The binder covered a largely helical surface of the molecular chaperone Hsp90 from Eubacteriales, where a hydrophobic patch adjoined a group of acidic side chains and loops containing proline, serine and cysteine.

Target sequence, possibly a single domain: MNDNVKEYVVQKVKEMIDAPSCSTEAKTAGNNWINSLGTENEAQETKKLIKELEQDIMPIDMLIDFTASDAGVKLFGKEMAENINQHAKEIKNGGAIYCDCPACAAAAAVLEKKDELIKV

Starting minibinder, 64 residues: NLKEMVKRFKEILNENIKKKKAGQLSKEGYRKIKRFATFILGILEISGAEELLKELQEVWEEFQ

The two are predicted to dock like this:
Amino acid sequence: MNDNVKEYVVQKVKEMIDAPSCSTEAKTAGNNWINSLGTENEAQETKKLIKELEQDIMPIDMLIDFTASDAGVKLFGKEMAENINQHAKEIKNGGAIYCDCPACAAAAAVLEKKDELIKV
Amino acid sequence: NLKEMVKRFKEILNENIKKKKAGQLSKEGYRKIKRFATFILGILEISGAEELLKELQEVWEEFQ
């Protein structure tokens, strides 16, 4: 694994942990992964971190579909649901595959390096 | 309206807290709620709605 990639991912995990929206499970996985770096546990903790993030992060298509649905309109109200739906479509057209909230953006950045992290 | 959104999502969380305690919340249901909770807390954070953020976080912590 490239040292620049590892440094980048460490920074993104720290950003994720610091976000108010970060789940307890994601904080735990992130901290455990950071503490495992350079140890024989690193490979196992990398797999745990990736699995946790994939469970927590919002796929952009899920956001698009929900904000177009009756349930989404009921939750957000019509105007907000339309605004979120349009924003989600715009970032998807720009190449995003996940929602861009602070915790999701940091988690997405980690997941984009998934294959490089696993190759260690 | 952010206040109304928080009210409605807190109702959803409270229903699912009951289901979780009863062992009736599937893994997929749990993950879906986590994804939307993370998204909504993110909206509140970006919006600077600190009182609503703290209010939702209390219920969110109980759910987890």
């Amino acid at each position: 694994m490239n040292d620049n990639v590892k440094e980048y991912v460490v920074q993104k995990v720290k950003e994720m942990i610091d976000a108010p929206s970060c789940s307890t499970e994601a904080k735990t996985a992130g901290n455990n992964w950071i503490n495992s770096l350079g140890t024989e546990n690193e490979a196992q903790e990398t797999k745990k971190l990736i699995k946790e993030l994939e469970q927590d992060i919002m796929p952009i298509d899920m956001l698009i579909d929900f904000t177009a649905s009756d349930a989404g309109v009921k939750l957000f109200g019509k105007e907000m649901a339309e605004n979120i739906n349009q924003h989600a479509k715009e970032i998807k057209n720009g190449g995003a595959i996940y929602c861009d909230c602070p915790a999701c953006a940091a988690a997405a950045a980690v997941l984009e390096k998934k294959d490089e992290l696993i190759k260690v | 309206n952010l206040k109304e959104m928080v009210k409605r999502f807190k109702e959803i969380l409270n229903e699912n807290i009951k289901k979780k305690k009863a062992g009736q919340l599937s893994k997929e249901g749990y993950r879906k709620i986590k994804r939307f909770a993370t998204f909504i807390l993110g909206i509140l954070e970006i919006s600077g709605a600190e009182e609503l953020l703290k209010e939702l976080q209390e219920v969110w912590e109980e759910f987890q």

The binder's second helix supplied most contacts, flanked by its first and third. All structures were modelled, and effects on binding were predicted from them rather than measured. Each step was compared with the best design so far, termed the reference. Replaced residues always belong to the binder, and their contact partners to the target.

## Step 1: Leu41→Phe

Leu41, in the second helix, rested against target Ser21. For the Leu41→Phe variant, predicted affinity stayed about level with the reference, which was retained. The ring met the same serine, apparently gaining little from its size, while binder Ile40 and Trp60 lost contacts.

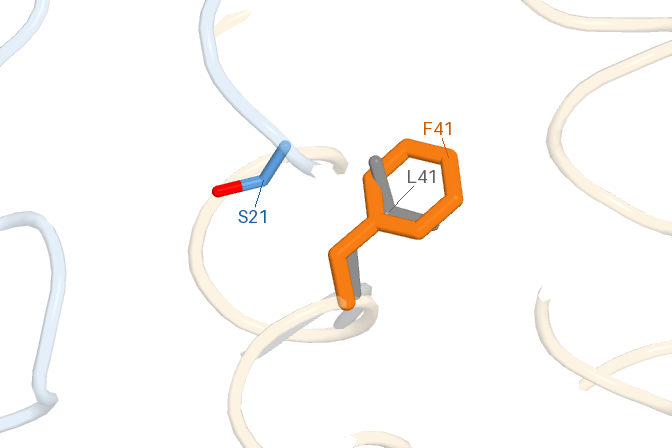
Leu41→Phe is shown beside target Ser21, with the old side chain gray, the new one orange and the target blue. These views use one predicted model apiece and draw its polar contacts as dashes; the text follows the consensus of the predictions, so the two can differ.

## Step 2: Gln57→Met

Gln57, in the third helix, hydrogen-bonded to the backbone of target Pro20. Binding computed for Gln57→Met was essentially unaltered, and glutamine stayed. Methionine only grazed the proline, suggesting that the lost bond had contributed little.

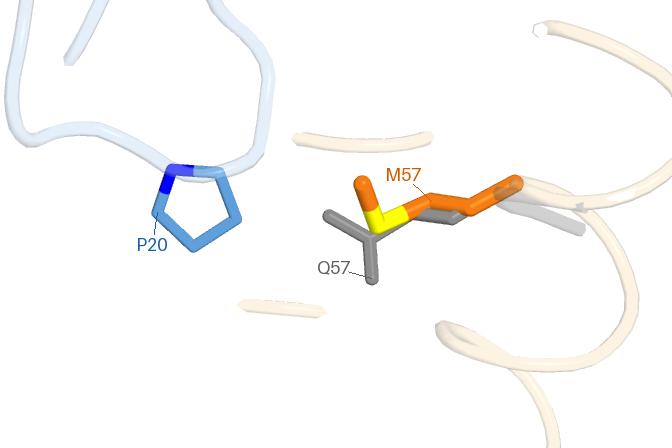
Gln57→Met is shown beside target Pro20.

## Step 3: Arg8→Lys + Phe39→Tyr + Gln64→Arg

First-helix Arg8 touched target Lys74 and Leu75, second-helix Phe39 lay among Met58, Leu63, Phe76, Ile84 and Cys99, and terminal Gln64 met Ser23 and Thr24. With all three replaced, the modelled hold on the target was much the same, and none was kept. Lys8 preserved a backbone hydrogen bond, Tyr39 retained its neighbours, and Arg64 formed a salt bridge with target Glu25. Packing lost by binder Tyr30 and Trp60 may have offset any gain.

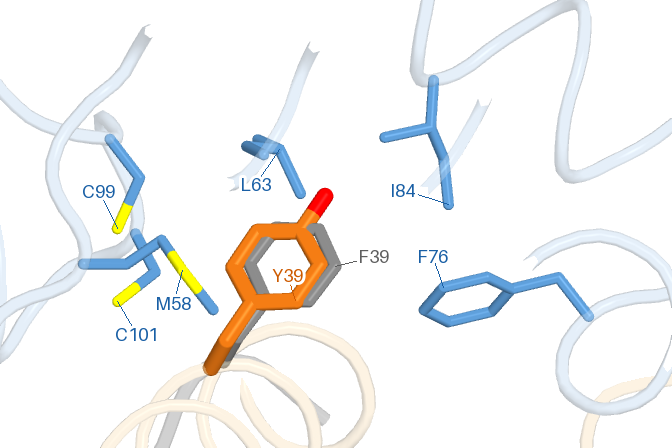
Phe39→Tyr is shown among target Met58, Leu63, Phe76, Ile84 and Cys99.

## Step 4: Gln57→Ile

Gln57→Ile removed the amide that bonded to the backbone of target Pro20. The replacement was predicted to have no appreciable effect and was set aside. Isoleucine scarcely reached the proline, again implying a dispensable bond.

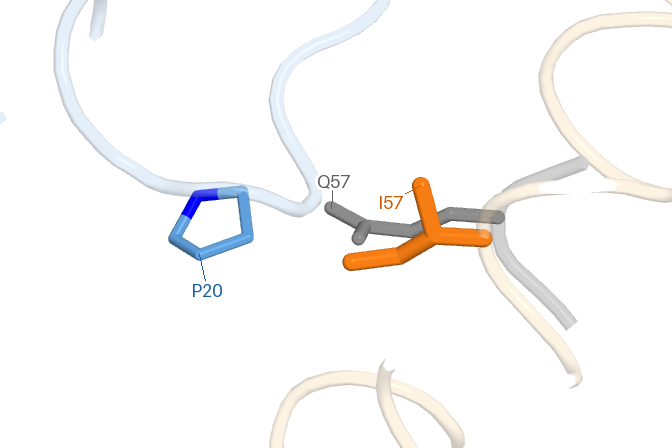
Gln57→Ile is shown beside target Pro20.

## Step 5: Ile40→Val

Second-helix Ile40 leaned on target Phe76. Expected affinity remained about level for Ile40→Val, so the reference stood. Valine, one carbon smaller, only brushed Leu75 and Phe76, suggesting some tolerance for looser packing here.

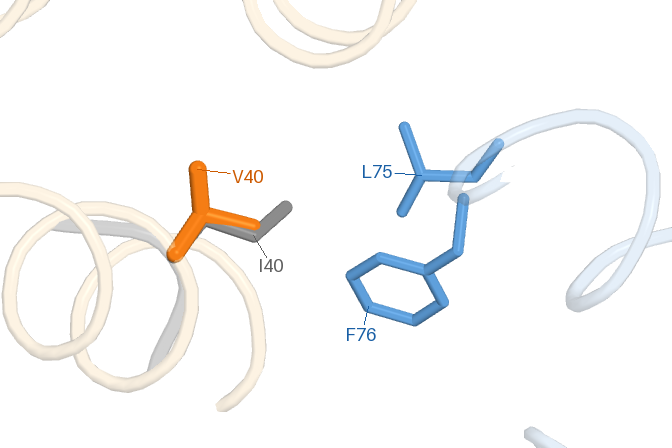
Ile40→Val is shown with target Leu75 and Phe76.

## Step 6: Arg8→Trp + Phe36→Tyr

Arg8 lay along target Lys74 and Leu75, bonding to the lysine's backbone, while second-helix Phe36 covered Met58, Met62 and Phe66. Weaker binding was computed for the pair of replacements, and both were dropped. Neither residue could be placed reliably. Added bulk was a possible cause, but no contacts were available to support this.

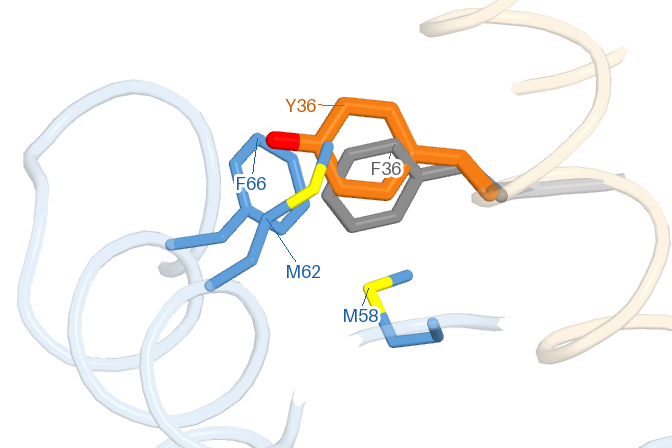
Phe36→Tyr is shown with target Met58, Met62 and Phe66.

## Step 7: Arg35→Lys + Phe36→Ile

Arg35 hydrogen-bonded to the backbone of target Glu54, Gln55 and Ile57, while neighbouring Phe36 contacted Met58, Met62 and Phe66. In the doubly replaced variant, the predicted hold was stronger, making it the new reference. Lys35 kept the bonds to Gln55 and Ile57 and reached Pro59, whereas Ile36 retained only Phe66. Binder Lys32 now met target Met62, and binder Ile40 met target Leu75. Smaller side chains may have let the helix settle better, although neither replacement was tested alone.

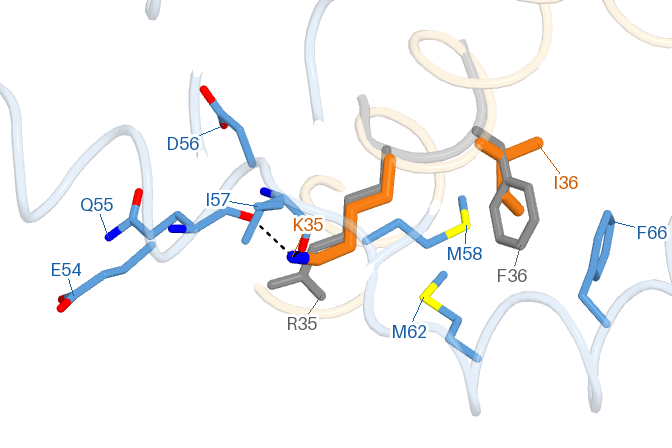
Arg35→Lys + Phe36→Ile is shown with target Glu54 through Met58, Met62 and Phe66.

## Step 8: Gln64→Val

Terminal Gln64 touched target Ser23 and bonded to the backbone of Thr24. Gln64→Val was predicted to be roughly neutral and was not adopted. Valine gave up both contacts and skimmed Glu25, while binder Thr38 and Glu45 gained hydrogen bonds to the target backbone, perhaps in compensation.

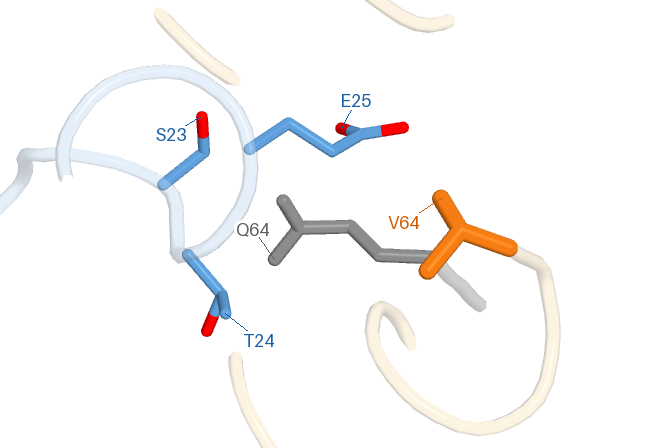
Gln64→Val is shown with target Ser23, Thr24 and Glu25.

## Step 9: Gly42→Ser

Gly42, in the second helix, made only marginal contact with target Ser21 and Pro102. Predicted affinity rose for Gly42→Ser, which became the reference. Serine settled against target Cys101, and binder Lys34 gained contact with target Ser23. A small side chain plausibly filled space left open in this design.

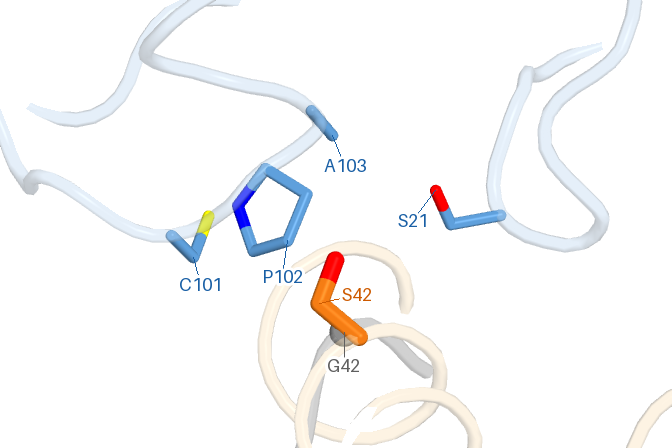
Gly42→Ser is shown with target Ser21, Cys101, Pro102 and Ala103.

## Step 10: Phe9→Tyr + Tyr30→Lys + Ser42→Val

First-helix Phe9 touched target Leu75, second-helix Tyr30 hydrogen-bonded to Glu25, and Ser42 met Cys101. Computed binding was far weaker with these replacements, which were discarded. Their positions could not be modelled with confidence. Branched valine might have crowded the target loop, but either other replacement could have been responsible.

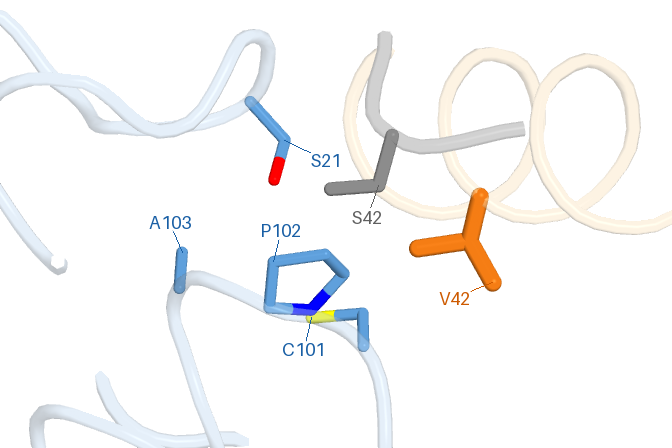
Ser42→Val is shown with target Ser21, Cys101, Pro102 and Ala103.

## Step 11: Arg31→Ile

Second-helix Arg31 lay against target Gln55. In the Arg31→Ile variant, the modelled hold was weaker, so arginine remained. Isoleucine still touched Gln55, and the cost may instead have come from removing a positive charge near the target's acidic residues.

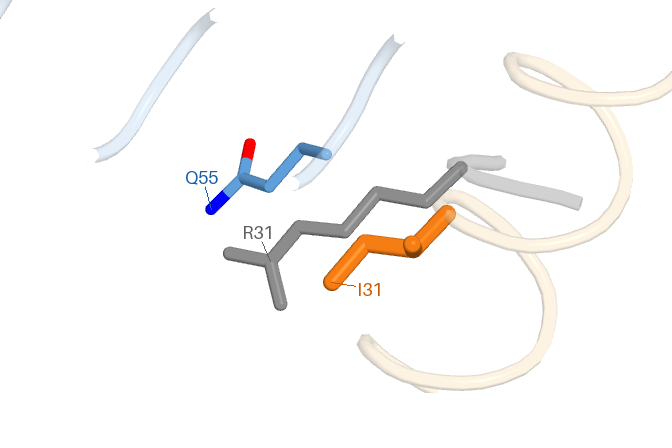
Arg31→Ile is shown beside target Gln55.

## Step 12: Lys34→Ser + Gln57→Ile + Gln64→Lys

Second-helix Lys34 formed salt bridges with target Glu25, Glu52 and Asp56, while Gln57 bonded to Pro20 and Gln64 to Thr24. The combined replacement was predicted to be unfavorable and was rejected. Ser34 made no lasting contact, Ile57 rested on Pro20, and Lys64 bonded to Cys22 and Thr24 but approached the similarly charged target Lys27. The lost salt bridges were a plausible cause, though binder Arg31 took over those to Glu52 and Asp56, and repulsion may also have contributed.

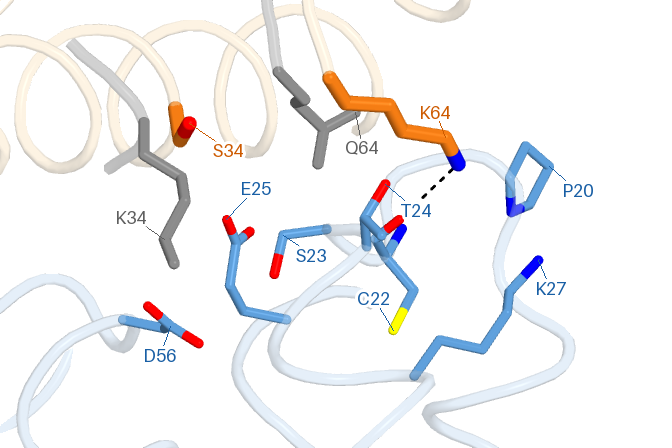
Lys34→Ser + Gln64→Lys is shown with target Cys22 through Glu25, Lys27 and Asp56.

## Step 13: Ile36→Leu + Ile40→Tyr + Leu41→Gln

Ile36 contacted target Phe66, Ile40 spanned Leu75 and Phe76, and Leu41 met Ser21. Predicted affinity fell sharply for this variant, leaving the reference in place. The new residues kept those partners except Leu75, which binder Arg8 also lost. Bulky, more polar tyrosine may have fitted the hydrophobic patch poorly, but the contacts did not explain so large a decline.

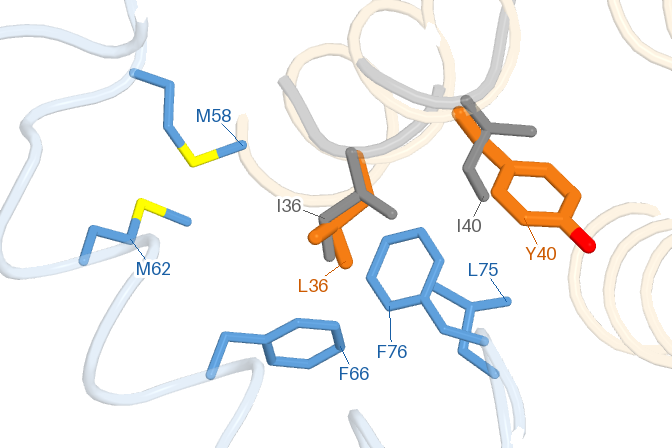
Ile36→Leu + Ile40→Tyr is shown with target Met58, Met62, Phe66, Leu75 and Phe76.

## Step 14: Leu41→Phe

Leu41, still against target Ser21, was replaced in a reference now carrying Lys35, Ile36 and Ser42. Weaker binding was computed for Leu41→Phe, and leucine stayed. The ring touched Ser21, and binder Trp60 lost target Ser23. Both had also occurred in the neutral first step, so the ring's effect probably depended on the surrounding sequence.

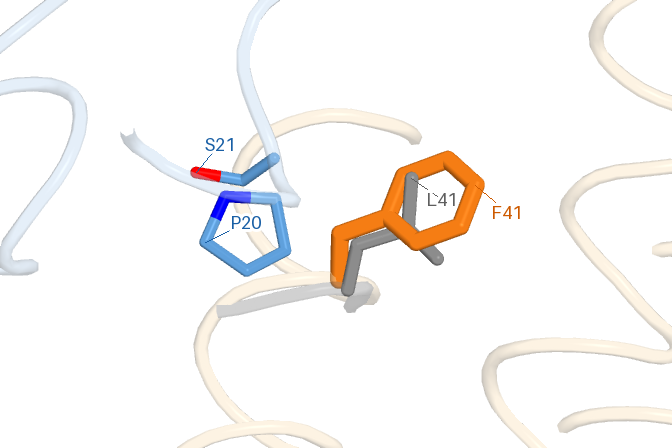
Leu41→Phe is shown with target Pro20 and Ser21.

## Step 15: Phe39→Asp + Glu45→Asp + Gln57→Met

Phe39 sat among target Leu63, Phe76, Ile84, Cys99 and Cys101, while second-helix Glu45 and third-helix Gln57 both met Pro20. With these replaced, the expected hold was far weaker, and the variant was dropped. No dependable geometry emerged for the new residues. Burying a charged aspartate in a hydrophobic site was a likely penalty, although it was not isolated.

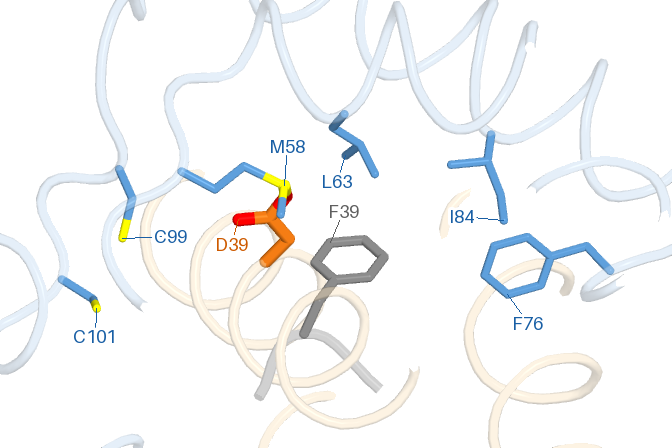
Phe39→Asp is shown among target Leu63, Phe76, Ile84, Cys99 and Cys101.

## Step 16: Phe39→Val + Leu41→Phe + Ser42→Gly

Phe39 occupied the same hydrophobic site, Leu41 touched target Ser21, and Ser42 met Cys101. Together, the replacements were predicted to be strongly favorable, and all entered the reference. Val39 contacted Met58, Leu63 and Phe76, Phe41 reached Pro20 as well as Ser21, and Gly42 grazed Cys101 and Pro102. Binder Lys35 gained bonds to the backbone of target Glu54 and Ile57, and binder Thr38 met target Cys104.

Smaller residues at positions 39 and 42 may have reseated the helix in a way that suited the ring at 41. No single replacement could be credited, and neither Phe41 nor Gly42 had been advantageous alone.

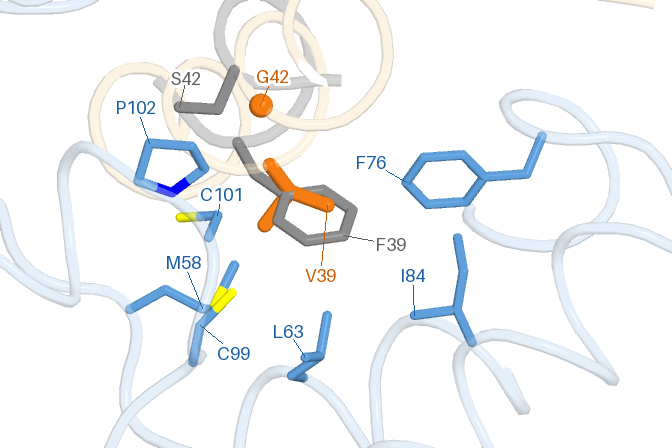
Phe39→Val + Ser42→Gly is shown with target Met58, Leu63, Phe76, Cys101 and Pro102.

## The best design and the target's preferences

The best design carried Arg35→Lys + Phe36→Ile + Phe39→Val + Leu41→Phe. It was predicted to bind far better than the start, with a confidently modelled interface.

Its sequence: NLKEMVKRFKEILNENIKKKKAGQLSKEGYRKIKKIATVIFGILEISGAEELLKELQEVWEEFQ

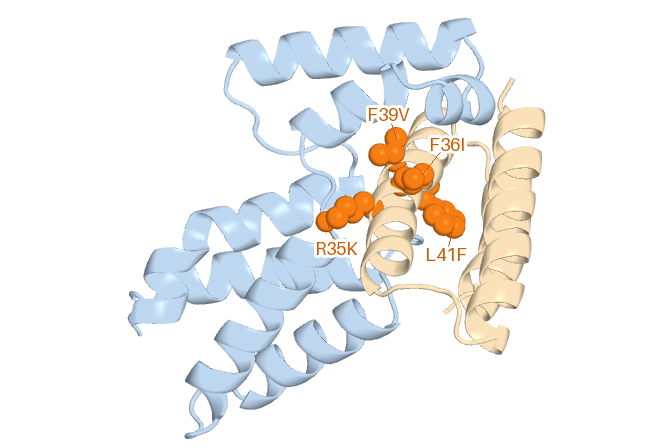
The whole complex shows the target in pale blue and the binder in pale orange, with side chains that differ from the start as orange spheres.

The predictions favored an interface carried by the binder's second helix, with positive side chains at positions 31, 34 and 35. Lys34 paired with target Glu25, Glu52 and Asp56, while Lys35 bonded to the nearby target backbone. Further along, they favored aliphatic residues at 36, 39 and 40 against target Met58, Leu63, Phe66, Leu75 and Phe76, supported by binder Met5, Arg8 and Phe9. Position 42 suited a small residue, serine alongside Phe39 or glycine alongside Val39 and Phe41, and the ring at 41 was favored only in that combination. Binder positions 57 and 64 tolerated the single replacements tried.

The predictions argued against losing the positive charge at 31. Less certainly, because the evidence came from combined replacements, they also argued against removing the charge at 34, burying an acid at 39, branching at 42, or introducing tryptophan at 8 or tyrosine at 36 or 40.